Side-chain changes in a minibinder against UPF0102 protein HY280_03645

This site on UPF0102 protein HY280_03645 posed a mixed chemical problem. The target's N-terminal helix carried aromatic and aliphatic side chains among lysines, while a nearby strand offered backbone hydrogen bonds amid charged residues. A binder had to cover greasy surface without stranding polar groups away from water.

Target sequence: MFEFLKKFKQKALVYGKSSEKTAEKYLRKKGYKIVETNYRCKKGEIDIIALHKKYLVFCEVKARRNQTYGSALEAVTPSKIRKIRLTAEDYLLKKNLKDADCRFDVLTIDETPDGTRMELITNAF

Starting binder sequence: SYVLSPEEQEELRRERKQQARDLRKIFEEEFDEYVRKHGINLSPGEREAMIDRLFFQSMKELAEEHGPPPAAAFLIEEAMVNQ

Predicted complex (target, then binder):
């Protein structure tokens, strides 16, 4: 019984790390050129890698939910930030881009009374 | 910040619903393989009830362990509203 639950959870994590097409469309409207999604290495993962103006941007997509999901999980934690930075370093090394101007952005997706709100926080960390 | 237009909101809703259906299908495939491998016989009603319960619980656990992926957030929110 529980063996297949573990397999499913592993597959769901891989599937759930796919970028949302709506988030990508929003970034493109903001002048971002999507380079890669769901970049992974042993140190962590990055949801979206993009070019914006002169920057290579590593973007974390964060969904903010009602209290059912624990609103304390809305912020990008220090541990998550560290993993994102290490993963970006891995990307820069593998792509031979050590001199690139980098930026770390957060795209939040909130469910509000007005509807779904997207907020792009550039240079978030 | 940007509030999605009604068209963009509907597109997001459709995308999330499709992701939830895809995850459900993946779960059903893993469940059916397990049941077949272990020679477990379930009526169609028993199968559906077990899948509904176990899928919901698995998505809830994923959200607690890893934060909600977009599809998981949709499924959990739908379940909580329908309690």
């Amino acid at each position: 019984m529980f063996e297949f639950l573990k397999k499913f959870k592993q597959k769901a994590l891989v599937y759930g790390k796919s970028s949302e097409k709506t988030a990508e469309k929003y970034l493109r409207k903001k002048g971002y050129k999507i380079v890669e999604t769901n970049y992974r290495c042993k140190k962590g993962e990055i949801d979206i890698i993009a070019l914006h103006k002169k920057y290579l941007v590593f973007c974390e997509v964060k969904a903010r939910r009602n209290q059912t999901y624990g609103s304390a999980l809305e912020a990008v934690t220090p541990s998550k930030i560290r993993k994102i930075r290490l993963t970006a370093e891995d990307y820069l090394l593998k792509k031979n881009l050590k001199d690139a101007d980098c930026r770390f952005d957060v795209l939040t997706i909130d469910e509000t009374p007005d509807g779904t709100r997207m907020e792009l926080i550039t240079n978030a960390f | 910040s940007y509030v999605l237009s009604p068209e963009e909101q509907e597109e997001l809703r459709r995308e999330r619903k499709q992701q939830a259906r895809d995850l459900r299908k993946i779960f059903e495939e893993e469940f059916d393989e397990y049941v077949r491998k272990h020679g477990i016989n379930l009526s169609p009603g028993e199968r559906e009830a077990m899948i509904d319960r176990l899928f919901f619980q698995s998505m809830k656990e994923l959200a607690e362990e890893h934060g909600p992926p977009p599809a998981a957030a949709f499924l959990i929110e739908e379940a909580m509203v329908n309690q």

The 83-residue starting binder served as the first baseline. Its N-terminal loop paired with the target strand at Thr116 and Met118, and its first two helices lay against the target's N-terminal helix. All structures, and every gain, loss or unchanged result, were computational estimates rather than measurements.

Design 1. The change p.Phe27Ser removed a ring in binder helix 1 that had rested against target Phe4, Leu5 and Phe8. The calculation was indifferent, and the baseline stayed. Ser27 touched only Phe8, while binder Leu54 gained contact with target Met1, Phe4 and Leu5, perhaps compensating for the missing ring.

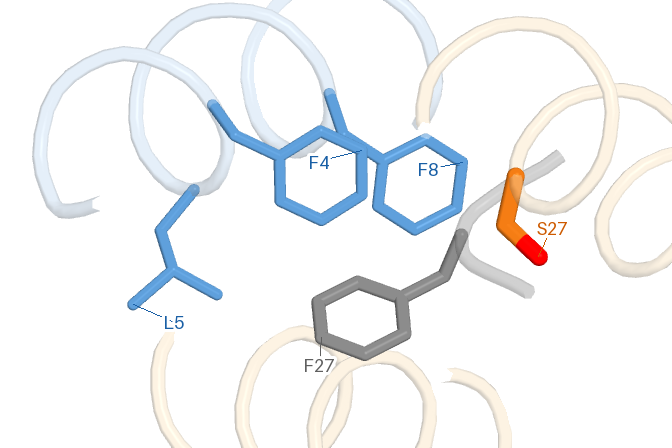
The change p.Phe27Ser beside target Phe4, Leu5 and Phe8, with the old side chain gray, the new one orange and target residues blue. Here and below, any dashes link polar atoms that lie close in one sampled model; the discussion ignores those that don't recur across predictions.

Design 2. Here p.Arg16Tyr in helix 1 accompanied the loop change p.Pro68Val. Arg16 had formed salt bridges with target Glu20 and Glu111, whereas Pro68 had no steady partner. Predicted binding was about the same, and neither change was kept. Tyr16 grazed target Ile109 and Glu111, and Val68 grazed target Ala63 and Arg65. The salt bridges seemed dispensable in this combination.

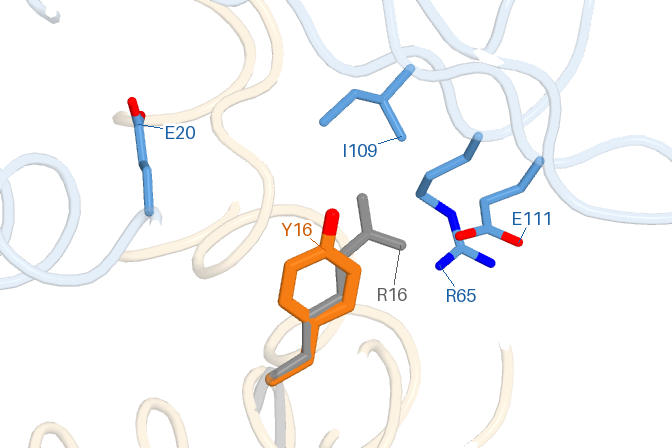
The change p.Arg16Tyr with target Glu20, Arg65, Ile109 and Glu111.

Design 3. The changes p.Phe27Asp and p.Ser58Leu altered residues in helices 1 and 2 that had both touched target Phe8, with Phe27 also covering target Phe4 and Leu5. The pair was disfavored by the calculation and dropped. No reliable binding geometry emerged. A carboxylate among hydrophobic groups or crowding by the leucine could have been responsible.

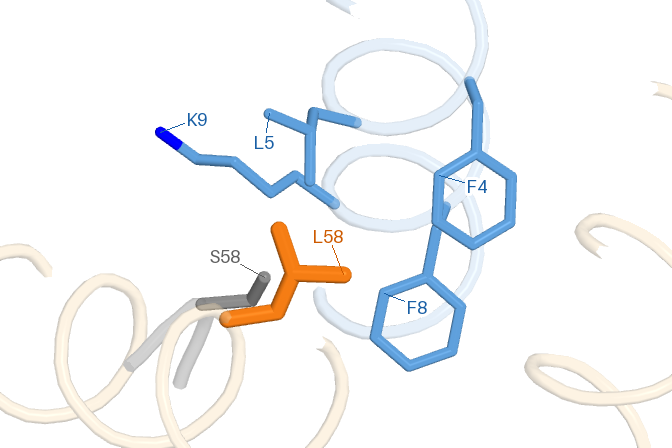
The change p.Ser58Leu near target Phe4, Leu5, Phe8 and Lys9.

Design 4. In p.Phe27Trp and p.Phe55Leu, one side chain grew and another, in helix 2, shrank. Both original rings had contacted target Phe8. This design was predicted to bind worse and was set aside. Its placement was uncertain, so a poorer fit around the target's aromatic residues remained only a possible explanation.

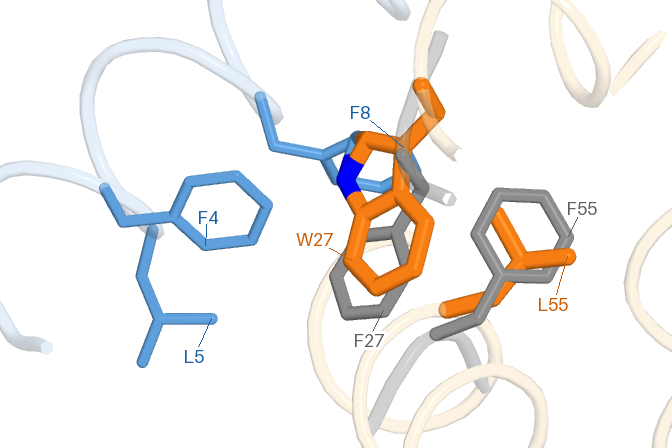
The changes p.Phe27Trp and p.Phe55Leu with target Phe4, Leu5 and Phe8.

Design 5. The change p.Tyr2Met replaced an N-terminal loop residue that had leaned on target Tyr26 and shared a backbone hydrogen bond with target Met118. The modelled interaction was essentially unchanged, and tyrosine stayed. Met2 lost the ring contact but kept the backbone bond, suggesting that the aromatic packing had contributed little.

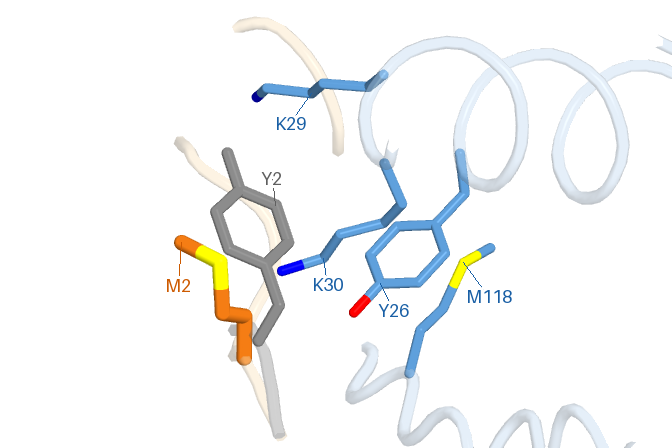
The change p.Tyr2Met beside target Tyr26, Lys29, Lys30 and Met118.

Design 6. This design combined p.Gln9Asp in helix 1 with p.Pro70Phe in helix 3. Gln9 had hydrogen-bonded to target Thr116, and Pro70 had lain against target Glu20. The modelled interaction got stronger, and both changes entered the baseline. Asp9 preserved the Thr116 bonds, while Phe70 met target Ala12, Leu13 and Gly16. The binder shifted, bringing its Leu12 onto target Glu111 and its Leu54 onto target Phe4. Alanine and glycine plausibly left room for a ring on the target helix, although neither change was tested alone.

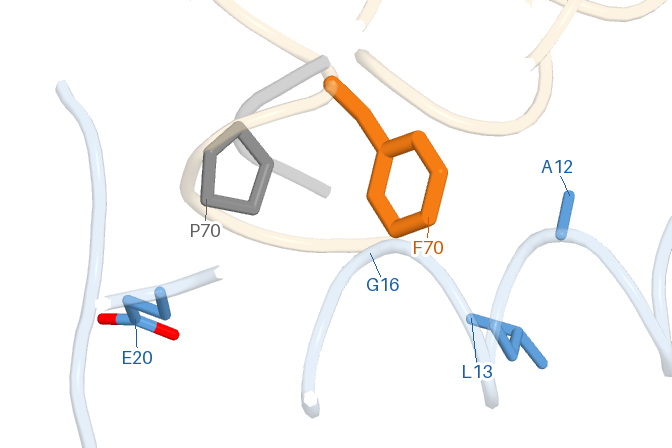
The change p.Pro70Phe with target Ala12, Leu13, Gly16 and Glu20.

Design 7. The change p.Phe27Ser was repeated on the new baseline, again taking the ring away from target Phe4, Leu5 and Phe8. It was favored by the calculation and carried forward. Ser27 retained the Phe8 contact, and binder Glu15 gained a hydrogen bond to the backbone of target Thr22, while some packing elsewhere was lost. The contacts did not clearly explain the gain; a small residue may have suited the shifted binder better than it had in design 1.

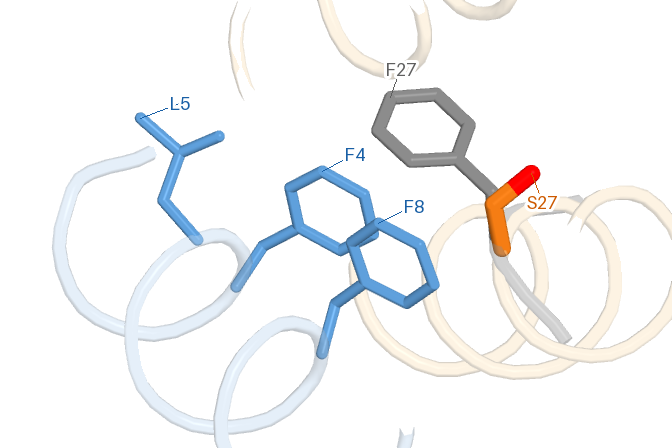
The change p.Phe27Ser among target Phe4, Leu5 and Phe8.

Design 8. In helix 3, p.Ala71Gln lengthened a residue that had only brushed target Arg65. Predicted binding became much worse, and alanine was retained. Gln71 hydrogen-bonded to the backbone of target Ala63, but binder Gln19 lost its packing against target Tyr15 and Ser19. The new bond may have come at the expense of fit along helix 1.

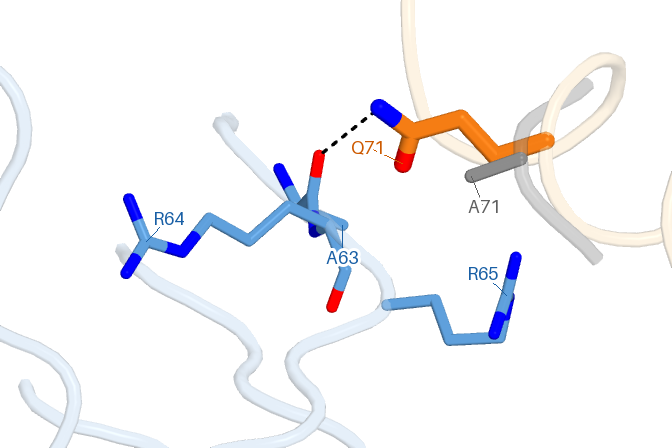
The change p.Ala71Gln near target Ala63, Arg64 and Arg65.

Design 9. The changes were p.Met59Trp in helix 2 and p.Phe74Tyr in helix 3. Met59 had touched target Phe8, and Phe74 had lacked a consistent contact. The calculation strongly disfavored the pair, which was discarded. The binder could not be placed with confidence. A bulky indole might have crowded the packing near Phe8, but its effect was not isolated.

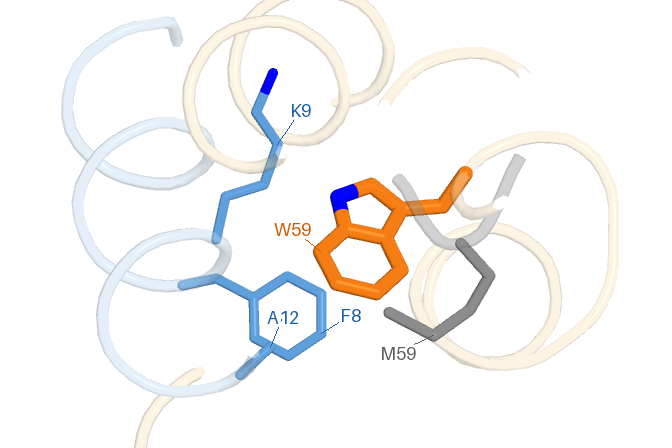
The change p.Met59Trp, laid onto the earlier design's pose, with target Phe8, Lys9 and Ala12.

Design 10. This design brought together p.Arg16Ala, p.Leu54Phe, p.Gly67Gln and p.Phe74Val. Arg16 had paired with target Glu20 and Glu111, and Leu54 had covered target Met1, Phe4 and Leu5. Gly67 had skimmed target Ala63, while Phe74 had no regular partner. The modelled interaction got far weaker, so the baseline stood. Ala16 lost the salt bridges, Phe54 kept the leucine's partners, Gln67 lightly met target Glu60, Val61 and Lys62, and Val74 stayed unengaged. Because design 2 had tolerated losing those bridges, their loss alone was an uncertain explanation.

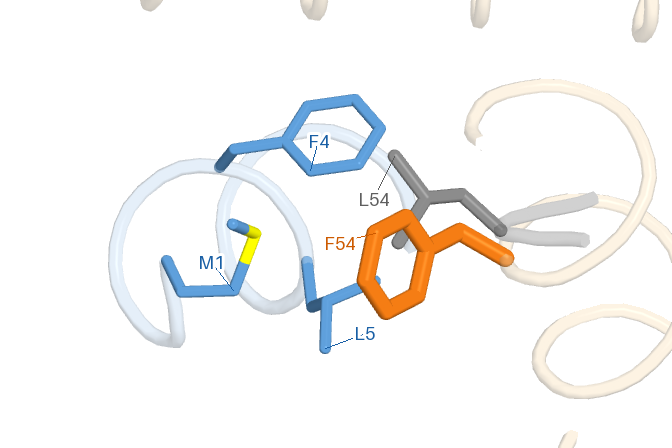
The change p.Leu54Phe with target Met1, Phe4 and Leu5.

Design 11. The helix 1 changes p.Leu12His, p.Ser27Leu and p.Lys37Tyr came with p.Pro68Tyr. Leu12 had contacted target Thr22, Glu111 and Thr116, and Ser27 target Phe8. Lys37 had formed a salt bridge with target Glu3, and Pro68 had rested on target Lys62 and Ala63. The design was predicted to bind worse and was not kept. His12 hydrogen-bonded to target Thr22 and Glu111, Leu27 added target Phe4, and Tyr68 reached target Glu20, Asp47 and Val61. These gains may not have repaid the loss of the Glu3 bridge and another between binder Glu30 and target Lys7.

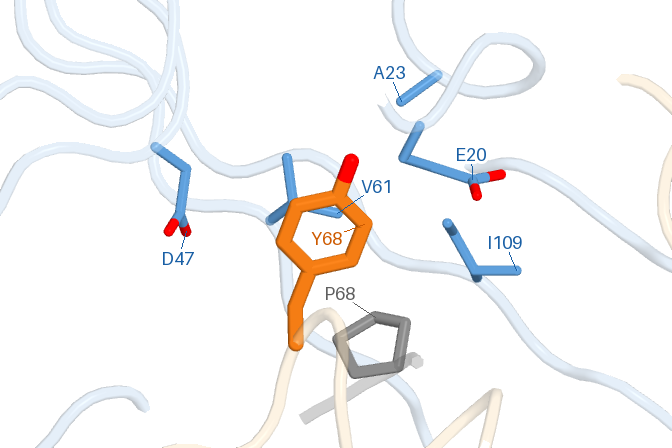
The change p.Pro68Tyr, with the old binder laid onto the new pose, near target Glu20, Asp47 and Val61.

Design 12. The changes p.Glu8Gln, p.Arg16Met, p.Glu30Gln and p.Tyr34Phe removed charges and a hydroxyl from helix 1. Salt bridges had joined Glu8 to target Lys29, Arg16 to target Glu20 and Glu111, and Glu30 to target Lys7 and Lys11. Tyr34 had hydrogen-bonded to the backbone of target Met1. Predicted binding fell sharply, and all were rejected. No dependable arrangement was found, possibly because so much polar pairing vanished at once.

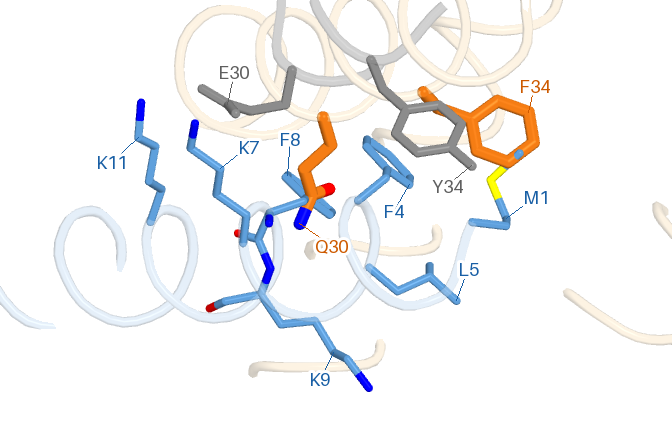
The changes p.Glu30Gln and p.Tyr34Phe, laid onto the earlier design's pose, with target Met1, Phe4, Lys7 and Lys11.

Design 13. In the loop before helix 3, p.Pro69Phe replaced a residue that had nestled against target Gly16 and Glu20. It was heavily disfavored by the calculation, and proline stayed. The variant's position on the target was unresolved. Proline's compact ring and restricted backbone may have shaped this loop in a way that phenylalanine could not.

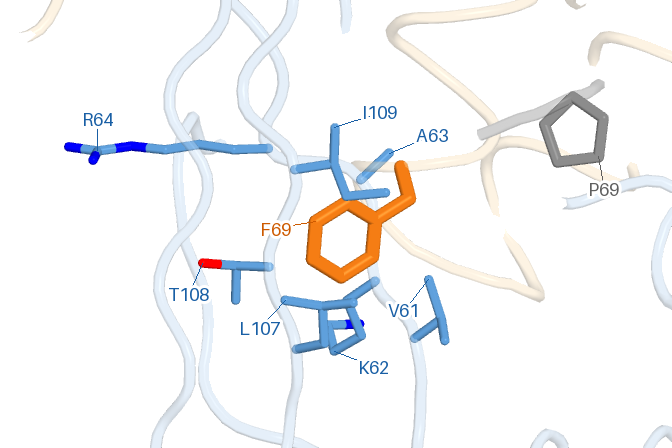
The change p.Pro69Phe, laid onto the earlier design's pose, near target Val61, Lys62, Ala63 and Ile109.

Design 14. The change p.Glu15Tyr replaced a helix 1 carboxylate that had hydrogen-bonded to target Thr22 and the Lys21 backbone, while lying near the like-charged target Glu20. The modelled interaction got much weaker, leaving the baseline in place. Tyr15 of the binder bonded instead to the backbone of target Ser19, and binder Gln19 lost its packing on that serine. Any relief of repulsion was apparently outweighed by lost bonds or added bulk.

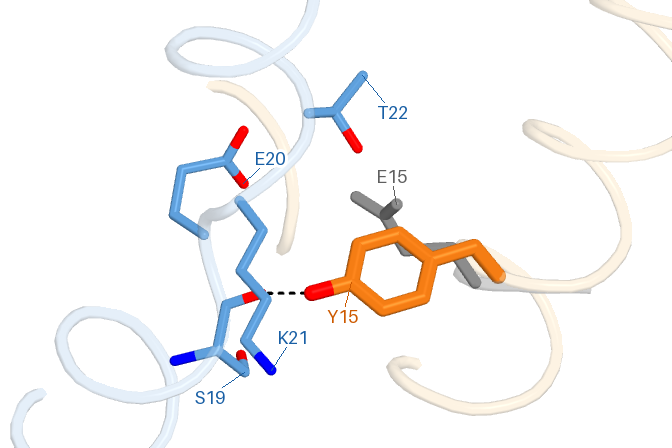
The change p.Glu15Tyr with target Ser19, Glu20, Lys21 and Thr22.

Design 15. Here p.Glu33Asp in helix 1 was paired with p.Phe74Tyr. Glu33 had formed a salt bridge with target Lys7, and Phe74 had made no lasting contact. The computed result was neutral, and neither was adopted. The shorter Asp33 lost the bridge, while Tyr74 just reached target Tyr69. This tolerance hinted that tryptophan had been the greater difficulty in design 9.

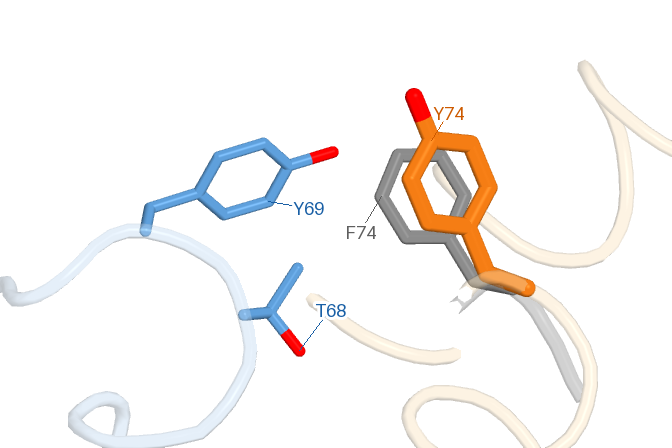
The change p.Phe74Tyr beside target Thr68 and Tyr69.

Design 16. This design joined p.Leu4Thr, p.Gln18Ile, p.Ser27Ile and p.Ala71Gln. Leu4 had lain against target Thr116 and Met118, sharing a backbone hydrogen bond with the former. Ser27 had touched target Phe8, while Gln18 and Ala71 had grazed target Tyr15 and Arg65, respectively. The combination was predicted to bind far worse and was dropped. Without a trustworthy model of the complex, the cause stayed open; reduced packing on the strand and beta-branched residues in helix 1 were both candidates.

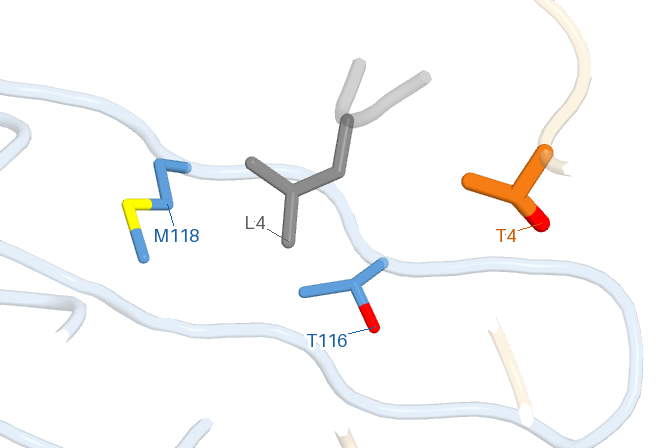
The change p.Leu4Thr, laid onto the earlier design's pose, with target Thr116 and Met118.

Design 17. The changes were p.Tyr2Glu, p.Ala20Leu, p.Ala71Gln and p.Ala72Gly. Tyr2 had contacted target Tyr26 and the Met118 backbone, Ala71 had brushed target Arg65, and the other two alanines had no steady partners. The calculation strongly favored this design, which became the baseline. Glu2 kept the old contacts, added a hydrogen bond to Tyr26, and formed salt bridges with target Lys29 and Lys30. Gln71 bonded to the backbones of target Arg64 and Glu111, Gly72 skimmed that glutamate, and Leu20 remained unengaged. Binder Glu15 exchanged its closeness to target Glu20 for a salt bridge with target Lys25. Better charge matching plausibly helped, and glycine may have let Gln71 settle differently than in design 8, but no single change could be credited.

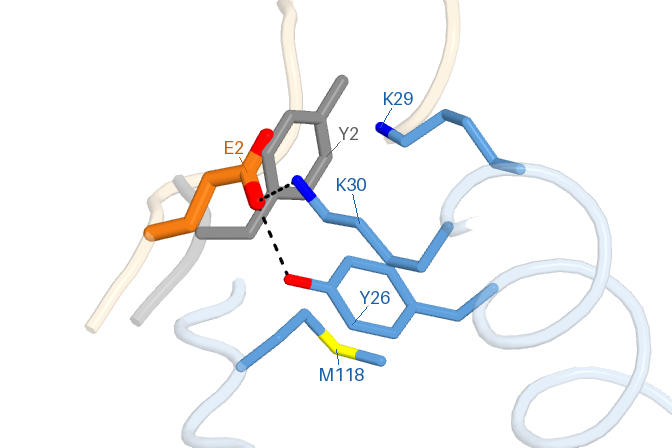
The change p.Tyr2Glu with target Tyr26, Lys29, Lys30 and Met118.

Design 17 was the best overall, with a confidently modelled interface and far better predicted binding than the start. It carried p.Tyr2Glu, p.Gln9Asp, p.Ala20Leu, p.Phe27Ser, p.Pro70Phe, p.Ala71Gln and p.Ala72Gly.

Final binder sequence: SEVLSPEEDEELRRERKQQLRDLRKISEEEFDEYVRKHGINLSPGEREAMIDRLFFQSMKELAEEHGPPFQGAFLIEEAMVNQ

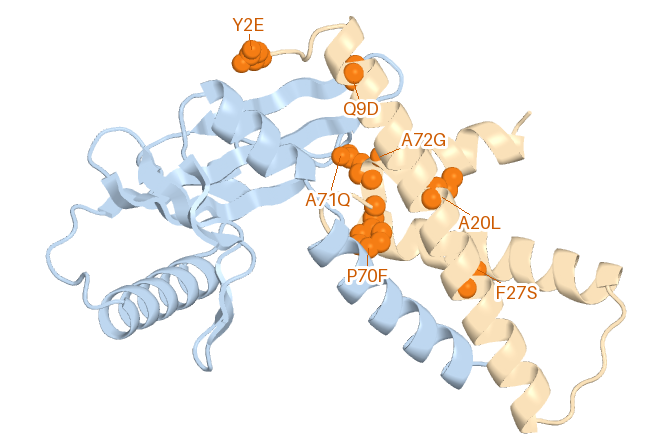
The whole final complex, with the target pale blue, the binder pale orange and side chains that differ from the start as orange spheres.

The predictions favored a binder that covered the target's N-terminal helix with closely fitted, mostly hydrophobic side chains. Binder Phe31, Tyr34 and Leu54 gathered around target Met1 and Phe4, binder Ile26 and Phe55 met target Phe8, and binder Phe70 lay over target Ala12 and Leu13. Once the binder had shifted, a small serine was preferred to phenylalanine at its position 27.

Around that patch, the favored design matched charges and satisfied backbone groups. Binder glutamates at 2, 8, 11, 15 and 30 faced target lysines, while binder Arg16 and Lys37 faced glutamates. Binder residues 2 and 4 paired with the target strand through their backbones, and Gln71 was favored only in company with the other changes of design 17.

The predictions argued against aromatic replacements for binder Glu15 or Pro69. Less directly, since those changes came in groups, they also argued against added bulk or a carboxylate at binder positions 27, 58 and 59 as tried around target Phe8, and against stripping several charges from helix 1 together.